# Antibody substitutions against a muconolactone isomerase domain-containing protein

The target is a muconolactone isomerase domain-containing protein from unclassified Chloroflexota.

Target sequence: MQFLVLTKAGTTNLPPQVMLQLVRQTFEMVLEKREPRIKQAFSFAGERAGAFIIEAGSAEELSDIVSNLPFSGVVDVSIHALTTTEQALKTIKNAEQRVAQMAPAMGR

Starting Fv, numbered sequentially along each chain: VH: EVQLQQSGAEVVRSGASVKLSCTASGFTIRFYVIHWVKQRPEKGLEWIGWILRGGITDYVPKFQGKATMTADTSSNTAYLQLSSLTSEDTAVYYCNAVARRFFKLKNYWGQGTLVTVSA VL: DIVMTQSQKFMSTSVGDRVSITCKASQNVGNYLAWYQQKPGQSPKLMIYSASNRYTGVPDRFTGSGSGTDFTLTISNMQSEDLADYFCQQSYNGYYTFGAGTKLELK

Structure prediction before any mutation:
Amino acid sequence: MQFLVLTKAGTTNLPPQVMLQLVRQTFEMVLEKREPRIKQAFSFAGERAGAFIIEAGSAEELSDIVSNLPFSGVVDVSIHALTTTEQALKTIKNAEQRVAQMAPAMGR
Amino acid sequence: EVQLQQSGAEVVRSGASVKLSCTASGFTIRFYVIHWVKQRPEKGLEWIGWILRGGITDYVPKFQGKATMTADTSSNTAYLQLSSLTSEDTAVYYCNAVARRFFKLKNYWGQGTLVTVSA
Amino acid sequence: DIVMTQSQKFMSTSVGDRVSITCKASQNVGNYLAWYQQKPGQSPKLMIYSASNRYTGVPDRFTGSGSGTDFTLTISNMQSEDLADYFCQQSYNGYYTFGAGTKLELK
């Protein structure tokens, strides 16, 4: 199962050197592929933010991957479980069919 | 309840060493930057340094060699060791934990530990 | 070292007053400035960070302003529980330094 994990630097009263050190360690971990369940990583151009595509079998596994990122204590994290567009279309088609079965009774 | 509980007051002889502790409850220190701060009434607040996860430290130059910061994530405890104590080391020492968690800055202080250095 | 100067060591005030505490940095620190409150026998408490951001739970009568070298903490409608020492602190260069403090007292 794939997850989109968004990270954004938040304001703190920490020295810039602490932030830079933790961010550098995180980028090195990712580029050296020390966590292979991180499949893709992106830095946002012009923003202090990033995105990871992470493959994990459970919320617990995902939580462990994210908490082991060196910068996890100095960024804000949001997590989005992903599905495919194909599966989303199947869901819509099933909903359309259910609505169509109701509509004949209303003189559709 | 979130708390940083510091070890009790110490009375120690000049030339000795002391090790202070700071234990977190209600949160995990591994996500936090831990600072130590010295306070004397006439001298105000003096920052000692910080310690990061993985044991990475940085110290103000005057405390290099005087202070040693360590942390033990298994006991959720940070430590400050002060060596070669003199009367100038008589002070209250605070631990302070800082992180961003759940889109908010978290900044927690221990209650302080009084260290008194006797002759 | 970046020296943080609070020129007012004591300030006399009354409940309901607007109080302004100033802090000057010896060099440009951008917005890397925090304000702390400390009452006798208690640890410092963070009030303002990044020059103007209120910490969680801090009443909106506390306002931080300024950037660079000149900073102000303003307390509107001062309350009796606001009587304390107030310290500024820079975090610009990796070595935190604190102002000497400004003590609010009743007239």
């Amino acid at each position: 199962m794939q997850f989109l994990v968004l990270t954004k630097a938040g304001t703190t009263n920490l020295p810039p050197q602490v932030m830079l050190q933790l961010v550098r360690q995180t980028f090195e971990m990712v580029l050296e592929k020390r966590e292979p369940r991180i499949k893709q990583a992106f830095s946002f151009a012009g923003e202090r933010a990033g995105a990871f595509i992470i493959e994990a079998g459970s919320a617990e596994e995902l939580s462990d991957i994210v908490s082991n990122l060196p910068f996890s204590g100095v960024v804000d994290v949001s997590i989005h479980a992903l599905t495919t567009t194909e599966q989303a279309l199947k869901t819509i088609k099933n909903a359309e069919q259910r609505v169509a079965q109701m509509a004949p009774a209303m003189g559709r | 309840e979130v708390q940083l509980q510091q070890s009790g007051a110490e009375v120690v002889r000049s030339g000795a060493s002391v090790k202070l502790s700071c234990t977190a409850s209600g949160f995990t220190i591994r996500f936090y930057v831990i600072h130590w701060v010295k306070q004397r009434p006439e001298k105000g607040l003096e920052w000692i340094g910080w310690i990061l996860r993985g044991g990475i430290t940085d110290y103000v130059p005057k405390f290099q060699g005087k202070a040693t910061m360590t942390a033990d994530t298994s006991s959720n405890t940070a430590y400050l060791q002060l060596s070669s104590l003199t009367s100038e080391d008589t002070a209250v020492y605070y631990c302070n934990a800082v992180a961003r968690r759940f889109f908010k800055l978290k900044n927690y202080w221990g209650q302080g530990t009084l260290v008194t250095v006797s002759a | 070292d970046i020296v943080m100067t609070q020129s007012q060591k004591f300030m006399s005030t009354s409940v309901g007053d607007r109080v302004s505490i100033t802090c000057k940095a010896s060099q440009n620190v951008g917005n890397y400035l925090a304000w702390y409150q400390q009452k006798p026998g208690q640890s410092p408490k963070l009030m303002i960070y990044s020059a103007s951001n209120r910490y969680t739970g801090v009443p909106d009568r506390f306002t931080g302003s300024g950037s660079g070298t000149d900073f102000t903490l303003t307390i509107s409608n001062m309350q009796s529980e606001d009587l304390a020492d107030y310290f500024c602190q820079q975090s610009y260069n990796g070595y935190y330094t604190f102002g000497a403090g400004t003590k609010l007292e009743l007239k």

All structures and binding changes described here are computational predictions rather than experimental observations.

## Design 1: VH Arg100→Lys and VL Tyr92→Leu

Swapped into the starting design, our first incumbent, these substitutions impair predicted binding. VH Arg100, in CDR-H3, lies along the target's Gly10–Thr12 loop, hydrogen-bonds to the Thr11 and Gly73 backbones, and forms a salt bridge with target Asp76. Lysine keeps the backbone bonds but loses the bridge, perhaps through shorter reach. VL residue 92 is peripheral either way. Hydrogen bonds from VH Arg53 and VL Tyr96 also disappear, and neither substitution can be blamed alone.

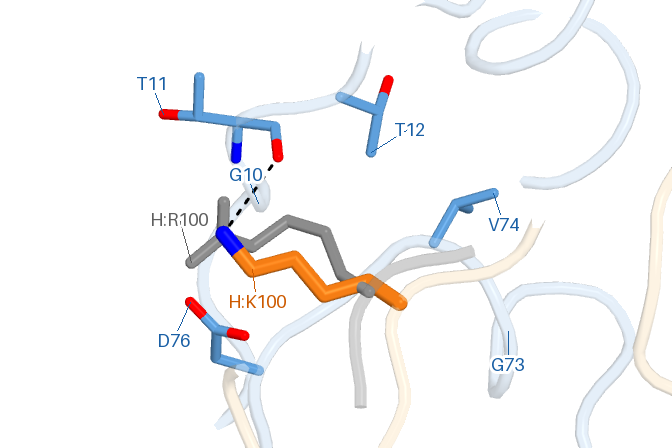
VH Arg100→Lys near target Thr11, Gly73 and Asp76, with the old side chain gray, the new one orange and target residues blue. Only one of the repeated predictions is pictured each time, with dashes for its possible hydrogen bonds; the text counts only contacts that most of the models share.

## Design 2: VH Arg100→Tyr

Under this substitution, predicted binding is much worse. The model cannot place the variant reliably, so its contacts are unknown. A rigid, uncharged ring probably cannot replace a flexible cation that spans the target loop and Asp76.

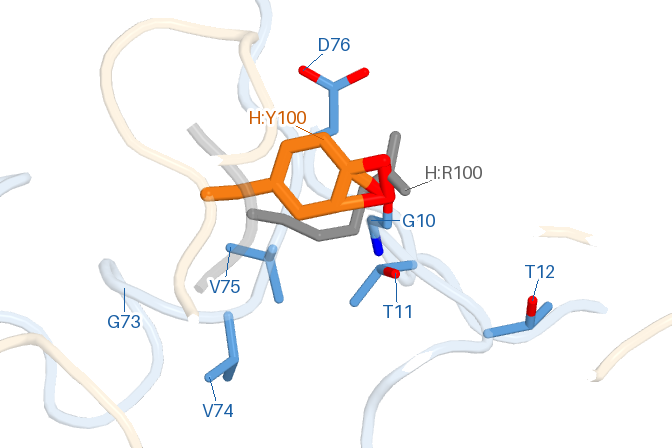
VH Arg100→Tyr beside target Gly10–Thr12 and Gly73–Asp76.

## Design 3: VH Arg101→Ser

This change loosens the antibody's predicted hold. VH Arg101 only grazes target Ser72, yet the serine variant has no dependable binding geometry. So faint a contact does not explain the loss.

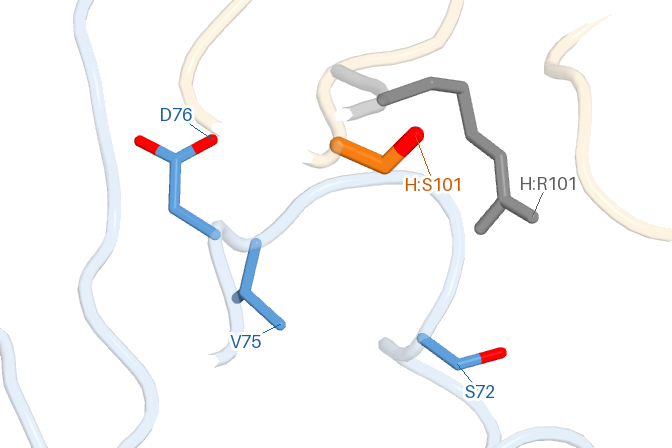
VH Arg101→Ser with target Ser72, Val75 and Asp76.

## Design 4: VH Arg30→Gln

The computed verdict on this variant is detrimental. VH Arg30, in CDR-H1, hydrogen-bonds to Ser67 on a target helix, whereas glutamine finds no lasting partner. VH Arg53 also loses its bond to target Ser72, although VH His35 gains contact with target Leu14. Arginine's length may help secure this edge of the interface.

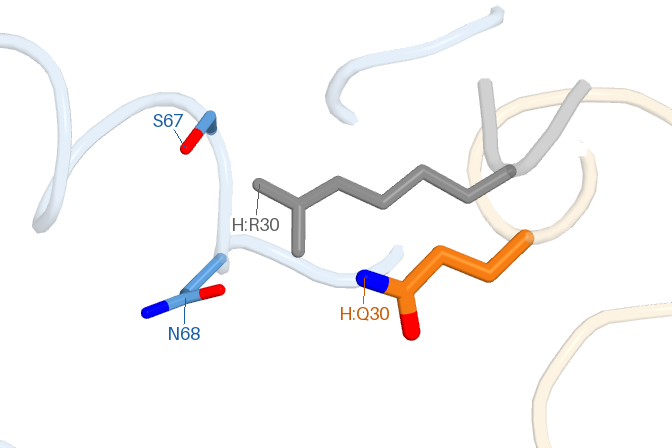
VH Arg30→Gln near target Ser67 and Asn68.

## Design 5: VH Arg30→Gly and VL Tyr96→Phe

The model suggests that this pair leaves affinity far lower than before, with the complex uncertain. Glycine removes the side chain that reaches target Ser67. VL Tyr96, in CDR-L3, rests against target Pro15 and hydrogen-bonds to the Asn13 backbone, and phenylalanine lacks its hydroxyl. Either deletion could contribute.

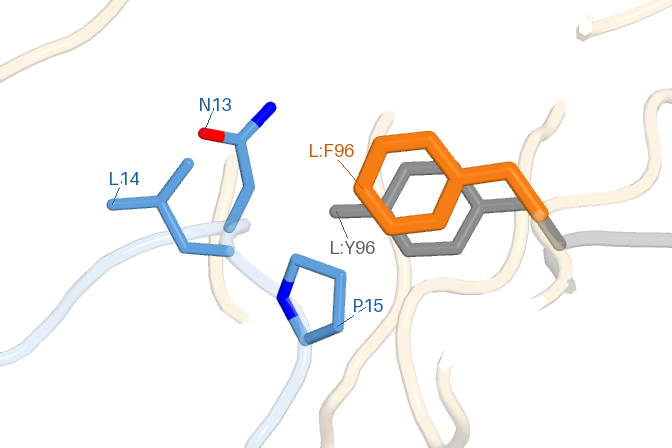
VL Tyr96→Phe beside target Asn13, Leu14 and Pro15.

## Design 6: VH Arg101→Phe and VH Lys104→Pro

Introduced into the incumbent, these substitutions severely impair predicted binding and leave no trustworthy arrangement. The original residues merely brush target Ser72 and Asp76, respectively, so contacts explain little. Removing positive charge or constraining the backbone with proline might disturb CDR-H3.

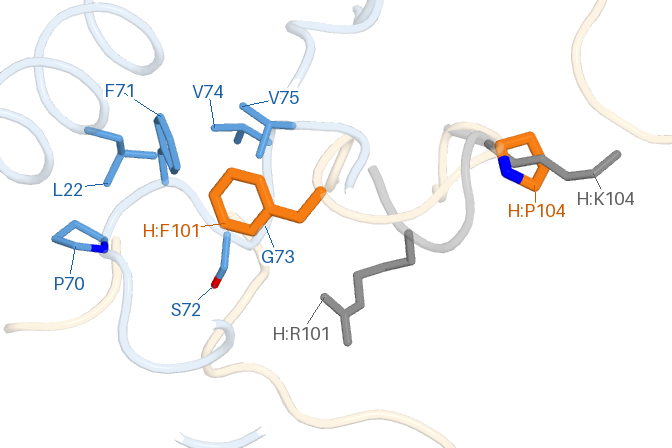
VH Arg101→Phe and Lys104→Pro, overlaid on the incumbent's pose, near target Leu22 and Pro70–Val75.

## Design 7: VH Val33→Phe

With phenylalanine here, binding is expected to be much worse. VH Val33, in CDR-H1, nestles against target Leu14. The variant cannot be positioned with confidence, plausibly because the ring is too bulky for a space that valine suits.

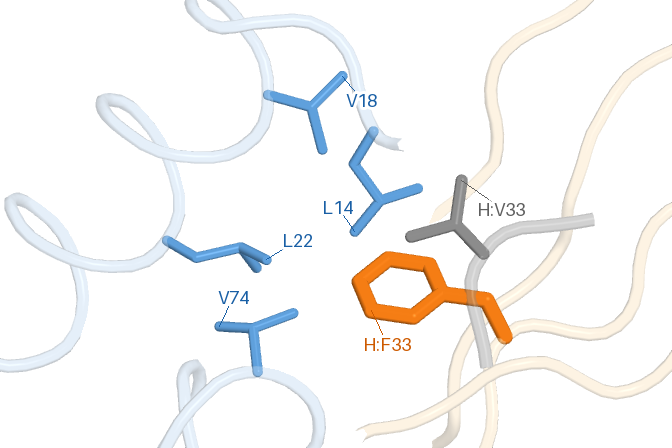
VH Val33→Phe with target Leu14, Val18, Leu22 and Val74.

## Design 8: VL Tyr49→Thr and VL Ser91→Ala

The predicted effect is a far looser hold, with no reliable structure. Framework residue VL Tyr49 covers target Thr11 and Thr12, while VL Ser91 skims target Asn13–Pro16. Losing the broad ring, the serine hydroxyl or both may leave this target loop poorly supported.

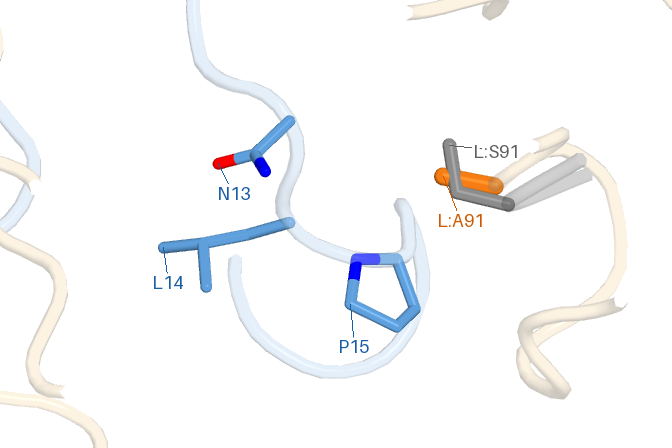
VL Ser91→Ala beside target Asn13, Leu14 and Pro15.

## Design 9: VH Val98→Ala and VL Asn93→Tyr

The model judges this variant detrimental. VH Val98, in CDR-H3, leans against target Leu14, which the smaller alanine scarcely reaches. The backbone hydrogen bond from VL residue 93 to target Gln17 disappears, as do those from VH Arg53 to target Ser67 and Ser72. Such scattered losses suggest a shifted fit, to which either substitution might contribute.

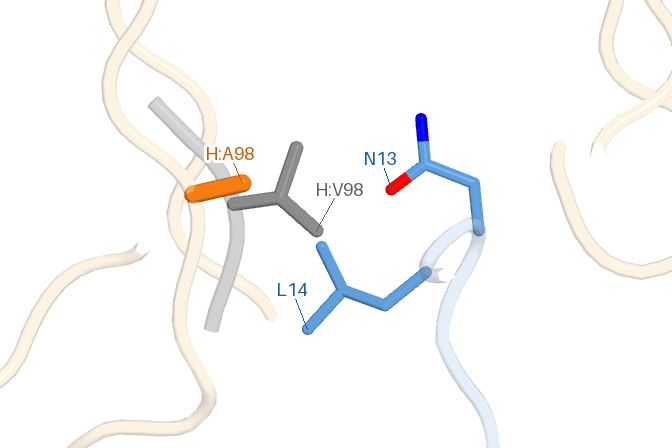
VH Val98→Ala near target Asn13 and Leu14.

## Design 10: VL Tyr96→Lys

Modelling suggests that lysine leaves affinity far below the incumbent's. The ring that meets target Pro15 and the hydroxyl that bonds to the Asn13 backbone are gone, and the new contacts cannot be established. A positive charge may be poorly accommodated here.

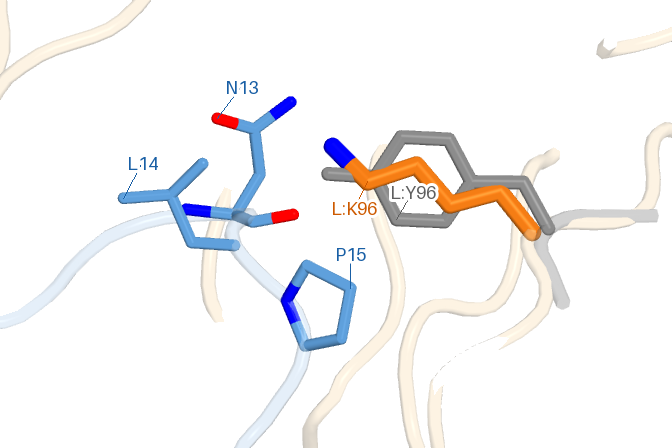
VL Tyr96→Lys, overlaid on the incumbent's pose, with target Asn13, Leu14 and Pro15.

## Design 11: VH Phe103→Lys

Swapped into the incumbent, lysine boosts predicted binding. VH Phe103, in CDR-H3, lies over Asp76 and Val77 on a target strand. Lysine gives up Val77, stays against Asp76 and adds a hydrogen bond to target Ser78. An amine probably suits this acidic, polar surface better than a hydrophobic ring does, although no new salt bridge appears. This design becomes the incumbent.

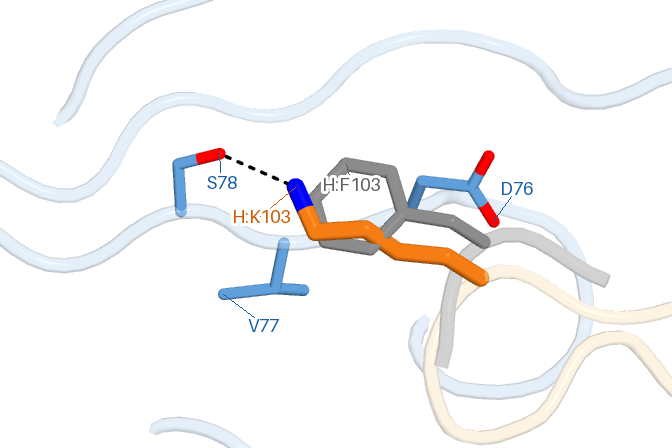
VH Phe103→Lys beside target Asp76, Val77 and Ser78.

## Design 12: VH Ile56→Leu and VL Tyr32→Ile

Under these substitutions, computed binding is much worse. VH residue 56, in CDR-H2, retains its contact with target Gln21. VL Tyr32, in CDR-L1, sits against target Pro16, which isoleucine only brushes. Aromatic rings pair well with proline, making this the likelier cause, though it is not tested alone.

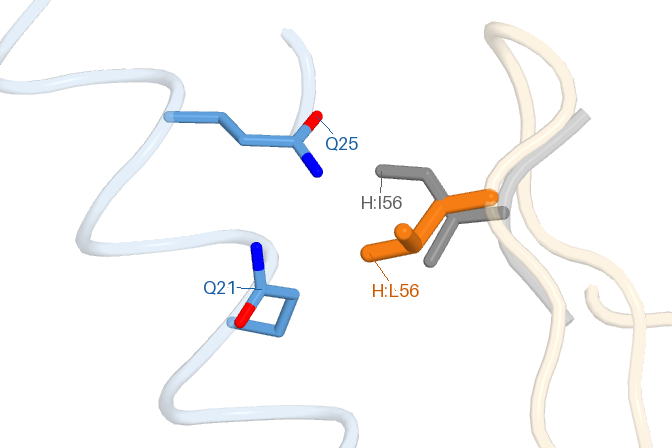
VH Ile56→Leu near target Gln21 and Gln25.

## Design 13: VL Ser91→Ile

This change greatly loosens the predicted hold. In the current incumbent, VL Ser91 hydrogen-bonds to the target's Asn13 backbone and contacts Pro15. Isoleucine instead presses against target Asn13 and Leu14 without that bond. VL Asn93 and Gly94 lose their bonds to target Gln17, and VL Tyr96 loses its bond to Asn13. The bulkier side chain probably displaces CDR-L3.

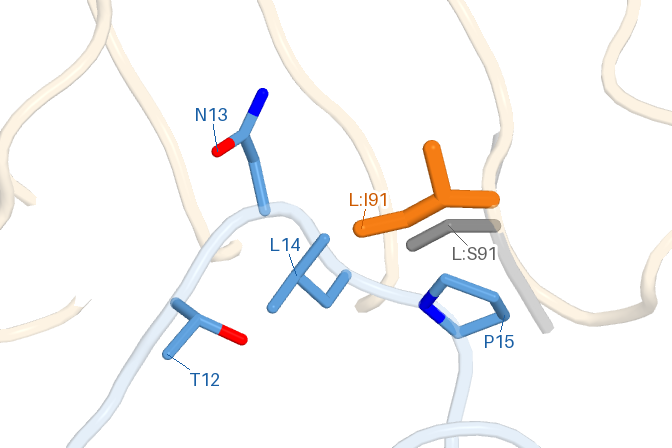
VL Ser91→Ile beside target Thr12–Pro15.

## Design 14: VH Phe31→Ile and VH Val98→Gln

The computed verdict on this pair is beneficial. VH Gln98 keeps valine's contact with target Leu14 while also lying against Asn13 and hydrogen-bonding to its backbone. VH Ile31 touches target Ser67 more lightly than phenylalanine does.

Elsewhere, VL Gln89 gains a bond to target Asn13 and VH Arg30 to the Ser67 backbone, while VH Asn107 loses its bond to Asn13 and VL Asn93 its bond to Gln17. Glutamine's amide is a plausible source of the gain, but this design cannot separate the substitutions. Both enter the incumbent.

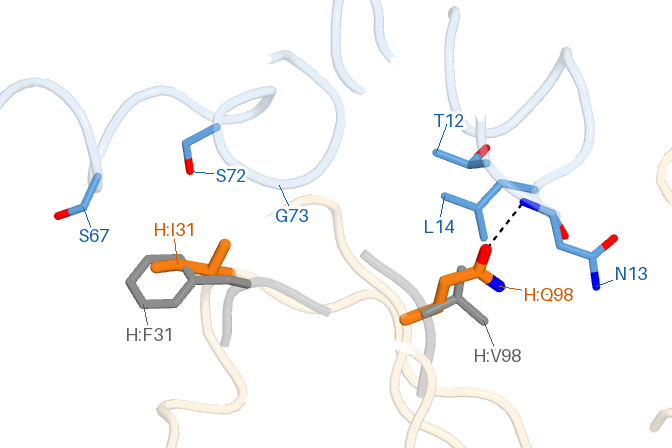
VH Val98→Gln and Phe31→Ile with target Thr12–Leu14, Ser67, Ser72 and Gly73.

## Design 15: VH His35→Met and VH Trp50→Leu

The model suggests that these substitutions leave affinity higher than before. VH His35 hardly reaches target Leu14, whereas methionine settles against it. VH Leu50, in CDR-H2, preserves tryptophan's contacts with target Pro15 and Val18. Aliphatic side chains may fit this nonpolar patch more closely, though the credit belongs to the pair. Both are carried forward.

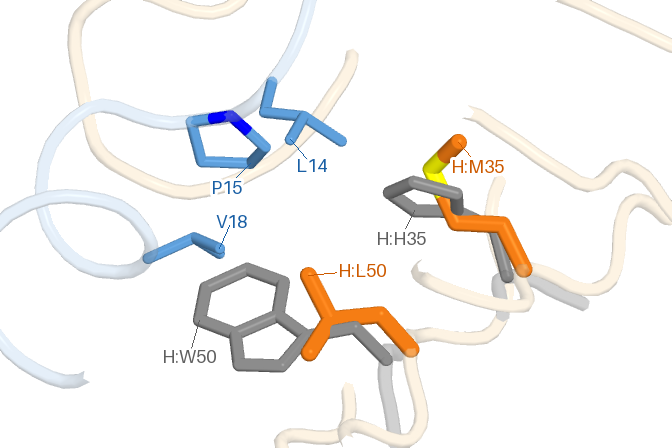
VH Trp50→Leu and His35→Met beside target Leu14, Pro15 and Val18.

## Design 16: VL Ala34→Gly and VL Tyr96→Glu

Placed in the incumbent, this pair does not appreciably alter predicted binding. VL residue 34 remains at the fringe of target Asn13. VL Glu96 retains contact with target Pro15 but loses tyrosine's packing and hydrogen bonds with Asn13. The contacts do not explain this tolerance, but those bonds appear dispensable in this setting. The incumbent stays.

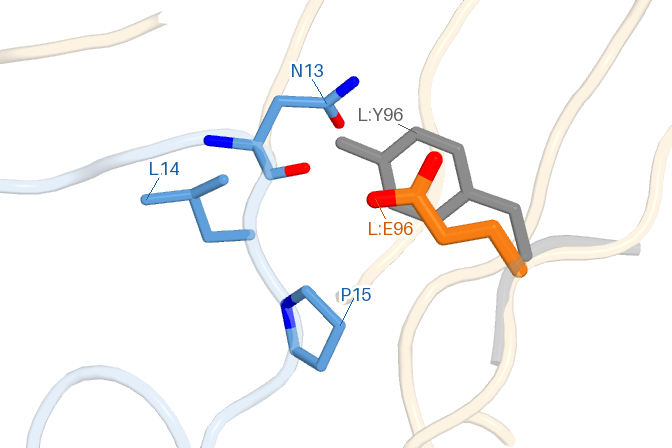
VL Tyr96→Glu near target Asn13, Leu14 and Pro15.

## Design 17: VH Gln98→Leu

Under this substitution, predicted binding is worse. Leucine still meets target Leu14 but loses glutamine's contact and backbone hydrogen bond with Asn13. VH Leu50 also loses packing against target Pro15, and VL Tyr96 against Asn13, while VH Arg53 gains contact with target Asn68. Since leucine is similar in size to glutamine, the amide itself seems to matter.

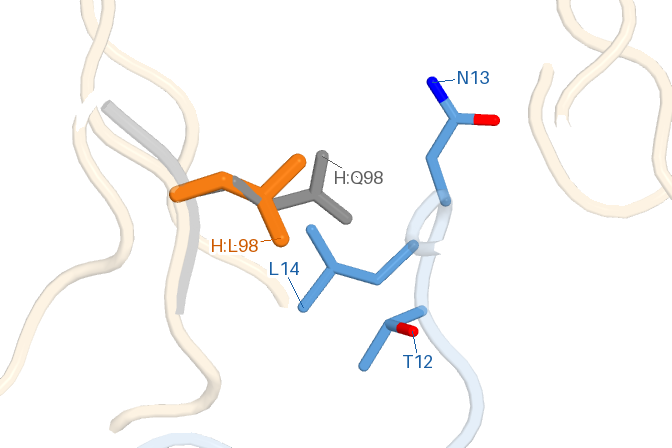
VH Gln98→Leu beside target Thr12, Asn13 and Leu14.

## The resulting antibody

Design 15 is the best overall, with far better predicted binding than the start and a confidently modelled interface. It carries VH Phe31→Ile, His35→Met, Trp50→Leu, Val98→Gln and Phe103→Lys, and VL is unchanged.

Final sequence: VH: EVQLQQSGAEVVRSGASVKLSCTASGFTIRIYVIMWVKQRPEKGLEWIGLILRGGITDYVPKFQGKATMTADTSSNTAYLQLSSLTSEDTAVYYCNAQARRFKKLKNYWGQGTLVTVSA VL: DIVMTQSQKFMSTSVGDRVSITCKASQNVGNYLAWYQQKPGQSPKLMIYSASNRYTGVPDRFTGSGSGTDFTLTISNMQSEDLADYFCQQSYNGYYTFGAGTKLELK

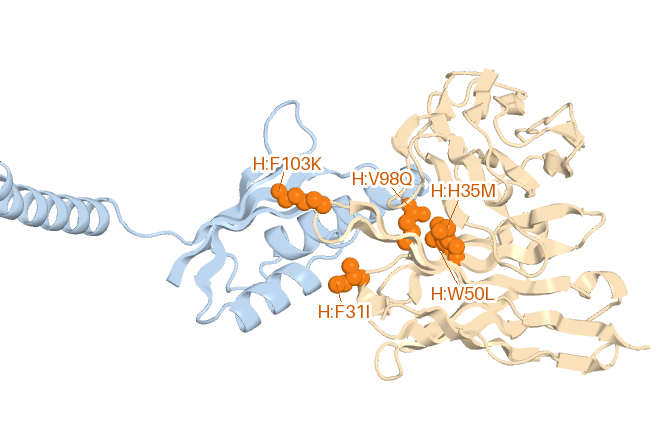
The final complex, with the target pale blue, the antibody pale orange and side chains that differ from the start as orange spheres.

## What this target wants from a binder

The predictions favor polar partners for target Asn13: glutamine at VH 98 and the small serine at VL 91, alongside VL Tyr36 and Gln89. Next door, target Leu14, Pro15 and Val18 suit aliphatic side chains, supplied by VH Val33, Met35, Leu50 and Leu52. Tyrosines at VL 49 and 32 cover target Thr11–Thr12 and Pro16, although the evidence for keeping them comes from paired substitutions.

Long, basic side chains are favored along the rest of the site. VH Arg100 bridges to target Asp76, VH Lys103 reaches Ser78, and VH Arg30 and Arg53 bond around Ser67 and Ser72. VH Arg101 is worth keeping despite its faint contact.

The predictions argue against added bulk at VH 33 or VL 91, aromatic rings at VH 100 or 103, a purely hydrophobic residue at VH 98, and lysine at VL 96, where tyrosine serves well and glutamate is tolerated alongside VL Gly34.